The starting design is a 74-residue helical minibinder that lays its second helix across the putative Fe-S cluster protein YjdI from Sporolactobacillaceae.

Target sequence: MAEDKHDYKSDDLIVSFYPNRCNHIGACVDTLKEVFNPEKKPWVNLDQASVEEICRTISLCPTGALQYERLDGGKKEQPPEITTIKPLENGPFFVHGNIEVMNEEGEIVGKNTRVALCRCKRSGNQPFCDGTHKNLRH

Starting binder: PSFEEKLERVKELMRGYSYRQKLEVFLELEWLDYKAEYASEESAEEQIEYFRRKLGFVVDERIIREIVRVFFNN

That helix meets target His24, Asp30 and the loop from Pro38 to Trp43. The first helix also touches this loop, while the third reaches target Asp130, Lys134 and Asn135. All structures and outcomes here are computed from models of the interface rather than measured. Each candidate is compared with the baseline, the best design so far, and residues belong to the binder unless marked as the target's.

The first candidate puts tyrosine in place of Lys11, and predicted binding is much weaker. The lysine rests against target Glu39 and forms a salt bridge that neutral tyrosine cannot make. No reliable bound arrangement emerges, so the role of the charge is only an inference.

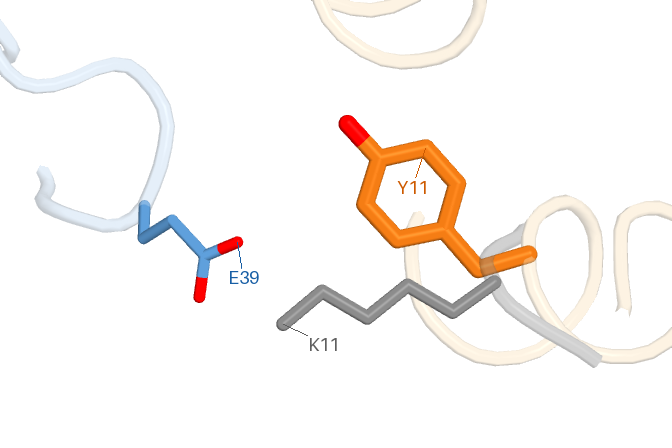
Tyrosine in place of Lys11 near target Glu39, with the old side chain gray, the new one orange and the target blue. The close-ups each come from a single predicted structure, whose polar contacts are dashed; only those that persist from model to model count as bonds in the text.

Arginine in place of Lys11, leucine in place of Glu24 and glutamine in place of Arg53 send computed binding sharply down. The binder's placement becomes uncertain. Leucine cannot reproduce Glu24's hydrogen bond to target His24 or its salt bridge to target Lys134, though the other changes may share the blame.

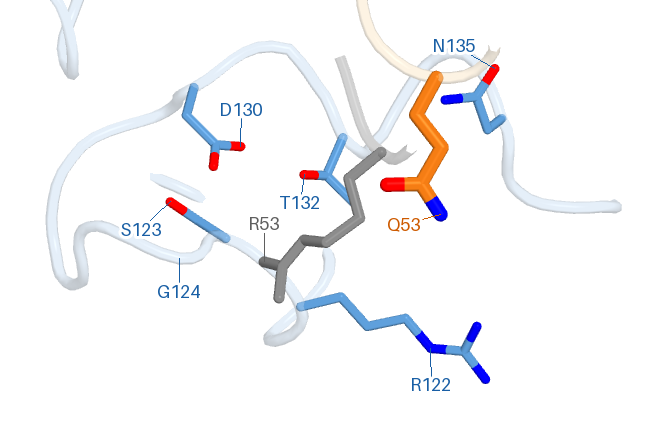
Glutamine in place of Arg53, near target Arg122, Gly124, Asp130 and Asn135.

With alanine in place of both Leu23 and Glu24, and lysine in place of Glu30, predicted binding is greatly reduced. No convincing complex forms. The alanines trim side chains that touch target Val29 and His24, and the lysine would bring positive charge beside target Lys41.

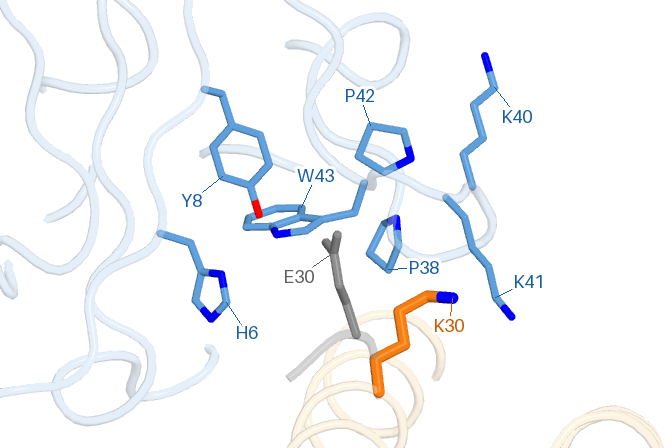
Lysine in place of Glu30, near target Tyr8, Lys41, Pro42 and Trp43.

Asparagine in place of Arg20 is computed to be highly unfavorable. Arginine pairs with target Asp30 and hydrogen bonds to the backbone of target Ile25. The shorter, neutral asparagine probably cannot do both jobs, although the modelled complex is too uncertain to show this.

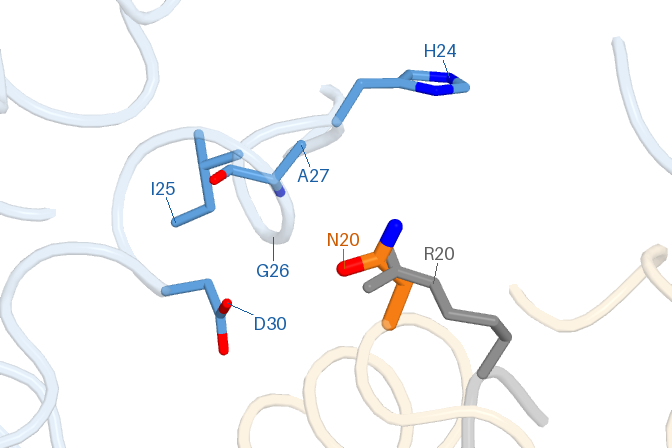
Asparagine in place of Arg20, near target Ile25 and Asp30.

The next candidate has leucine in place of Tyr19, alanine in place of Leu23, tryptophan in place of Leu27 and glutamine in place of Asp33. Computed binding drops steeply, leaving no dependable structure. Polar links to target Asp30 and Lys41 are at stake, and tryptophan may crowd Leu27's place among target His24, Pro38 and Trp43.

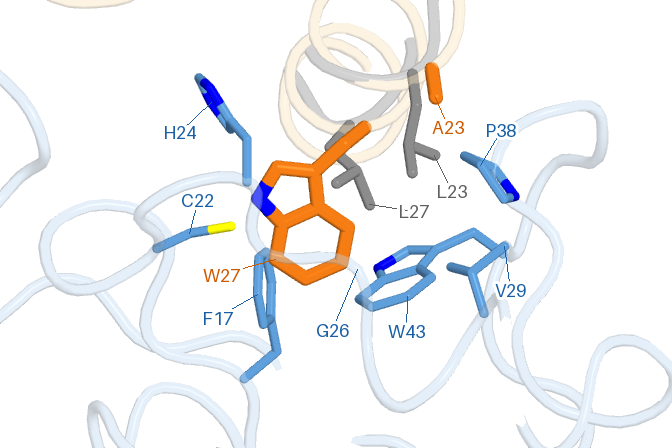
Tryptophan in place of Leu27 and alanine in place of Leu23, overlaid on the earlier pose near target His24, Val29, Pro38 and Trp43.

Valine in place of Lys54 is predicted to diminish binding severely. The lysine donates hydrogen bonds to the backbone of target Pro19, Cys22 and Asp130. Valine has neither the reach nor a side-chain donor, which may be why the binder finds no clear position.

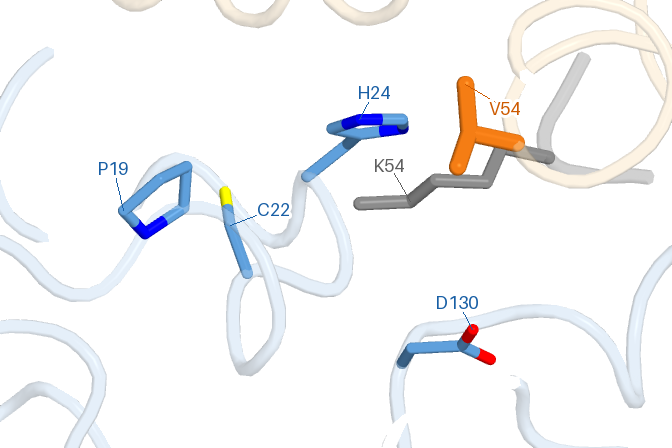
Valine in place of Lys54, overlaid on the earlier pose near target Pro19, Cys22 and Asp130.

Tyrosine in place of Phe26 makes predicted binding much stronger. Either ring lies against target Pro38 and Glu39, and the added hydroxyl shows no hydrogen bond to the target. Elsewhere, Glu24 gains a backbone hydrogen bond with target His24 while Lys54 loses its bond to target Asp130. These shifts do not readily explain so large a gain. Tyr26 joins the baseline.

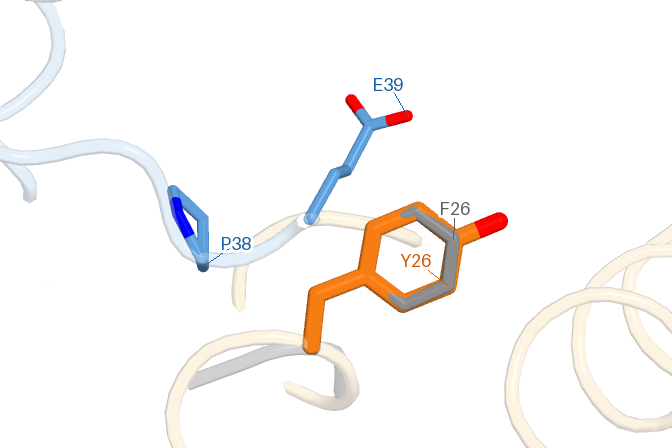
Tyrosine in place of Phe26, beside target Pro38 and Glu39.

Aspartate in place of Tyr19, leucine in place of Arg20, phenylalanine in place of Leu27 and glutamine in place of Asp33 greatly reduce predicted binding. There is no trustworthy complex to inspect, but removing a positive charge and adding a negative one near target Asp30 plausibly turns attraction into repulsion.

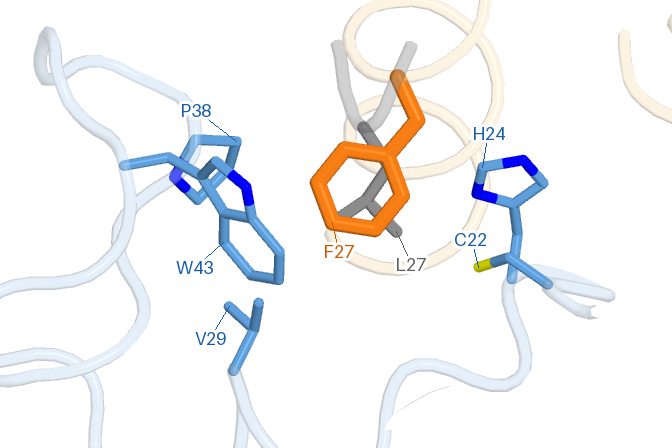
Phenylalanine in place of Leu27, near target His24, Pro38 and Trp43.

With glutamine in place of Leu27, computed binding goes far down. The binder no longer settles convincingly. Leucine nestles among the rings of target His24, Pro38 and Trp43, and with this baseline's neighboring side chains a polar amide may be poorly accommodated there.

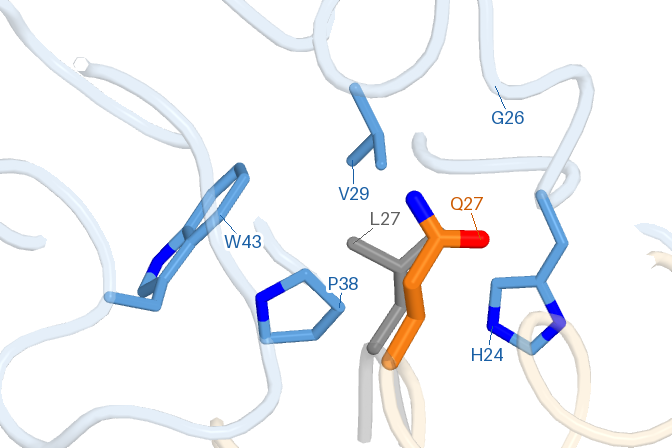
Glutamine in place of Leu27, near target His24, Pro38 and Trp43.

Isoleucine in place of Glu24 is computed to be strongly unfavorable. It still touches target His24 but gives up the hydrogen bonds to it and the salt bridge to target Lys134, and Tyr19 loses its bond to target Asp30. A stiff, branched side chain may fit too poorly to repay those losses.

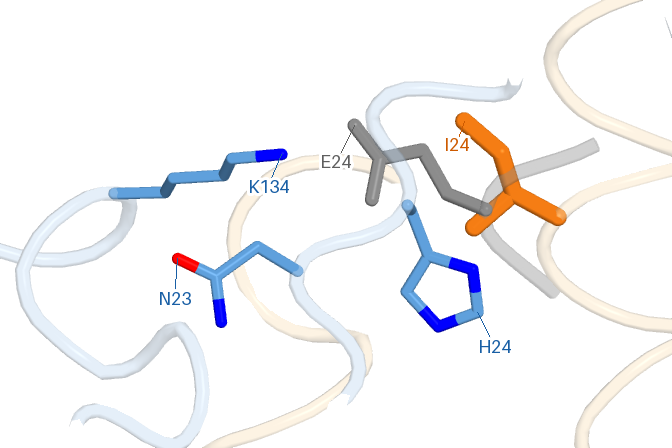
Isoleucine in place of Glu24, near target Asn23, His24 and Lys134.

Another candidate combines methionine in place of Glu24, glutamine in place of Leu27, asparagine in place of Glu30 and glycine in place of Ala39. Predicted binding is improved. Met24 lies against target His24 without the glutamate's polar bonds, while Gln27 keeps leucine's packing partners and adds a hydrogen bond to that histidine. Asn30 trades bonds to target Tyr8 and Trp43 for bonds to the backbone of target Pro38 and Lys40. Gly39, in a loop, makes no lasting contact.

Since Gln27 alone is unfavorable, its effect evidently depends on its company. Flexible methionine and shorter asparagine may give it room, but no single change can be credited. All four enter the baseline.

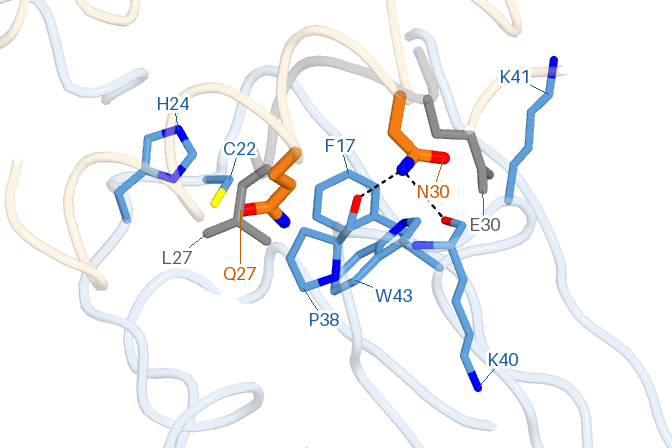
Asparagine in place of Glu30 and glutamine in place of Leu27, near target His24, Pro38, Lys40 and Trp43.

Tryptophan in place of Phe3, valine in place of Arg52 and tyrosine in place of Phe57 are predicted to boost binding. Both new rings preserve packing and add a hydrogen bond, Trp3 to the backbone of target Glu39 and Tyr57 to target Lys134. Val52 keeps the main-chain bond to target Asn135, and Tyr19 now engages target Lys33 and Glu39. The polar groups on the rings may help, though neither is tested alone. All three changes are carried forward.

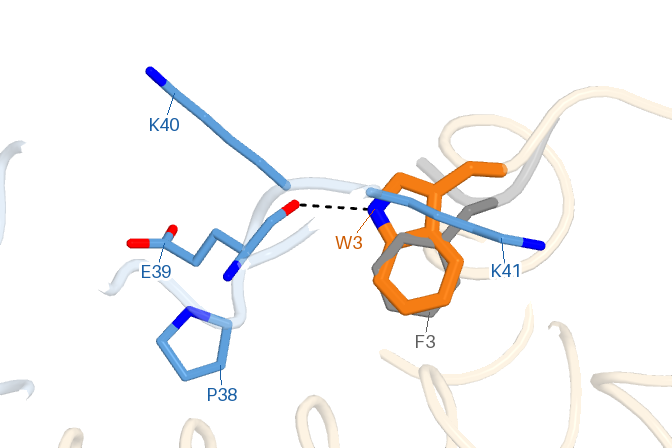
Tryptophan in place of Phe3, near target Glu39, Lys40 and Lys41.

With aspartate in place of Glu28, predicted binding is much weaker. The shorter acid still touches and hydrogen bonds to target His24, but Tyr19 lets go of target Lys33 and Glu39. Holding the histidine with less reach may shift the helix, a cost that a restored salt bridge from Lys11 to target Glu39 apparently does not cover.

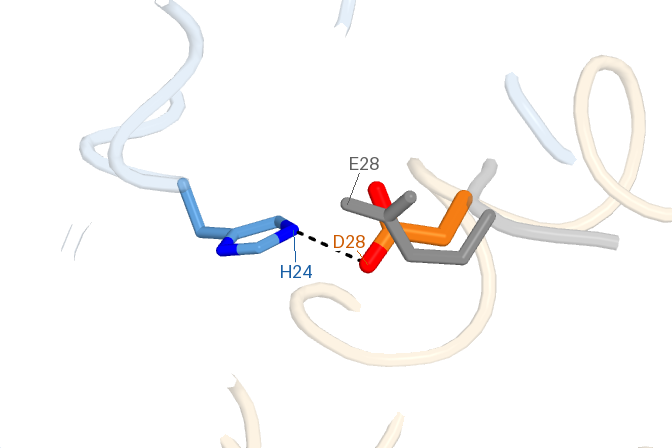
Aspartate in place of Glu28, beside target His24.

Histidine in place of Tyr19, aspartate in place of Glu28, arginine in place of Tyr50 and alanine in place of Val52 take computed binding sharply down. Arg50 gains a hydrogen bond to target Asn20, but His19 has no stable partner and Gln27 loses its bond to target His24. Asp28, already costly alone, could account for much of the decline.

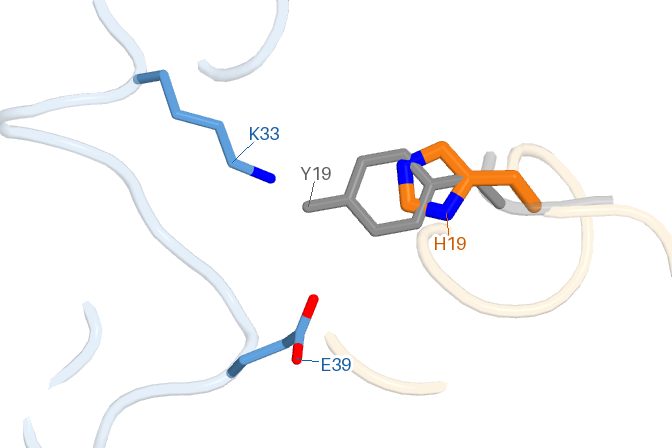
Histidine in place of Tyr19, near target Lys33 and Glu39.

A candidate with aspartate in place of Glu37, glutamate in place of Arg53 and glutamine in place of Tyr57 is computed to be very unfavorable. Asp37 retains the salt bridge to target Lys41. Reversing the charge at position 53 breaks the baseline's salt bridge to target Asp130, however, and Gln57 loses tyrosine's hydrogen bonds to target Lys134 and Asn135. The third helix is thus the likelier source of the loss.

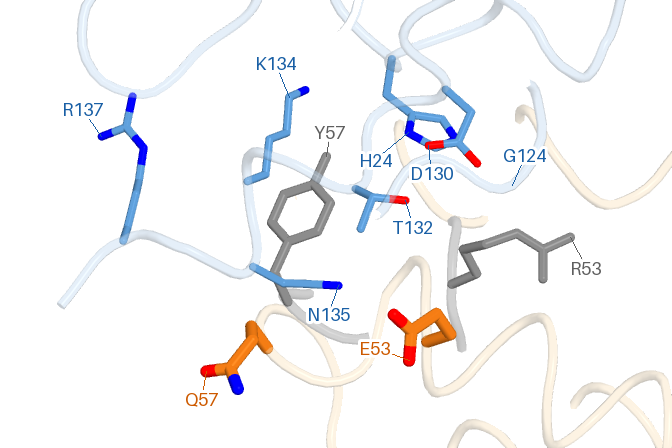
Glutamate in place of Arg53 and glutamine in place of Tyr57, near target Asp130, Lys134 and Asn135.

With aspartate in place of Ser40, phenylalanine in place of Tyr50 and threonine in place of Ile63, predicted binding is reduced. Phe50 only grazes target Asn20, and the other positions, in a loop and the fourth helix, have no persistent target partner. The contacts leave this result unexplained.

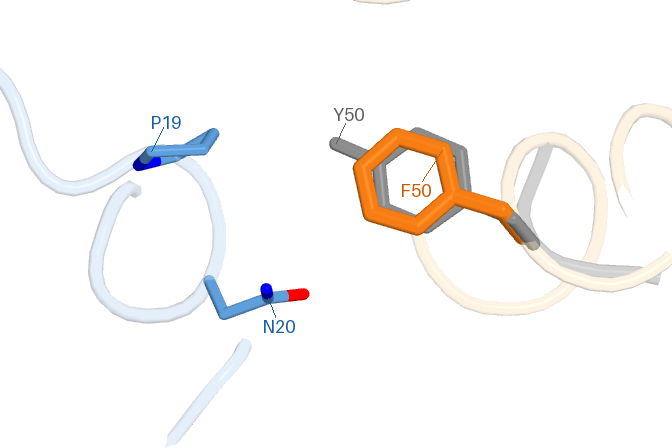
Phenylalanine in place of Tyr50, near target Pro19 and Asn20.

Aspartate in place of Trp3, phenylalanine in place of both Arg20 and Trp31, and isoleucine in place of Glu37 are predicted to diminish binding greatly. No credible bound structure results. The new side chains cannot keep the salt bridges of Arg20 and Glu37 to target Asp30 and Lys41, and Asp3 would put an acid beside target Glu39.

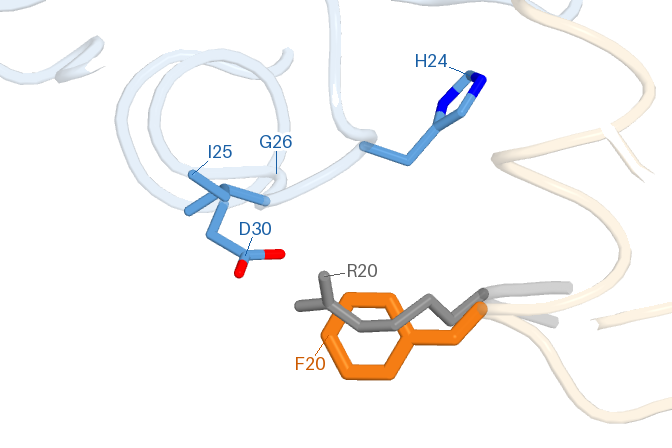
Phenylalanine in place of Arg20, overlaid on the earlier pose near target Ile25 and Asp30.

Histidine in place of Leu7, aspartate in place of Glu28 and alanine in place of Tyr34 leave predicted binding far weaker. The binder's position is unresolved. Asp28 is again a suspect, and alanine removes the ring that rests on target His6, whereas Leu7 only brushes target Glu39.

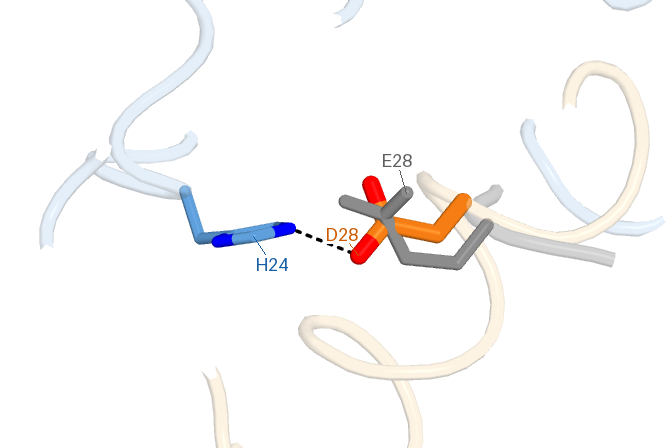
Aspartate in place of Glu28, shown with target His24.

With glycine in place of Arg20, threonine in place of Leu23 and isoleucine in place of Asp33, computed binding falls steeply. Gly20 loses the links to target Ile25 and Asp30, and Ile33 touches target Lys41 without a salt bridge. Thr23 stays on target Pro38 and exchanges target Glu39 for Val29. The lost charge pairs are a likely cause.

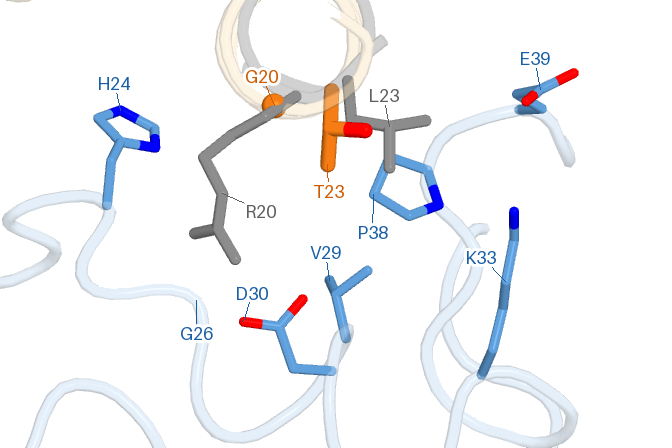
Threonine in place of Leu23 and glycine in place of Arg20, near target Val29, Asp30 and Pro38.

The best design overall carries Trp3, Met24, Tyr26, Gln27, Asn30, Gly39, Val52 and Tyr57. Its predicted binding is much stronger than the starting design's, and its interface is modelled with confidence.

Best binder: PSWEEKLERVKELMRGYSYRQKLMVYQELNWLDYKAEYGSEESAEEQIEYFVRKLGYVVDERIIREIVRVFFNN

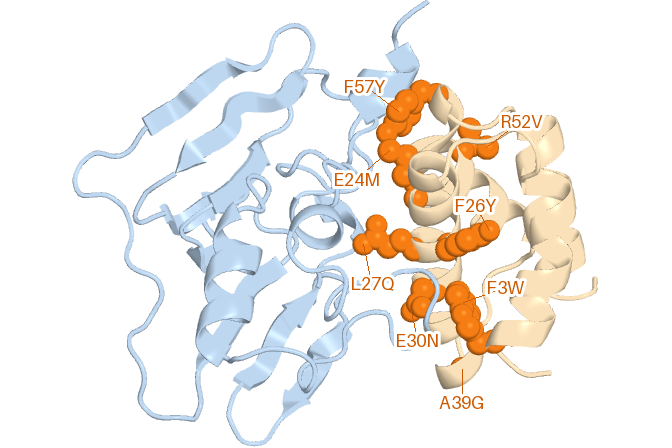
The whole complex, with the target pale blue, the binder pale orange and side chains that differ from the start as orange spheres.

Against this target, the predictions favor aromatic side chains with polar groups: Tyr26 and Trp3 along the target's Pro38 to Lys41 stretch, Tyr19 at target Lys33 and Glu39, and Tyr57 at target Lys134 and Asn135. Only Tyr26 has a gain shown in isolation. Around target His24 and Trp43, they favor flexible Met24 and the amides Gln27 and Asn30 as a set, with the full length of glutamate at position 28. They also favor long, positive side chains, namely Arg20 for target Asp30, Lys54 for the backbone of target Pro19 and Cys22, and probably Arg53 for target Asp130. Acids at positions 33 and 37 complement target Lys41, though neither is tested alone.

The predictions argue against shortening Arg20, Glu28 or Lys54, against tyrosine at position 11 or isoleucine at position 24, and against introducing Gln27 by itself. Less directly, they discourage placing like charges beside target Asp30, Glu39, Lys41 or Asp130.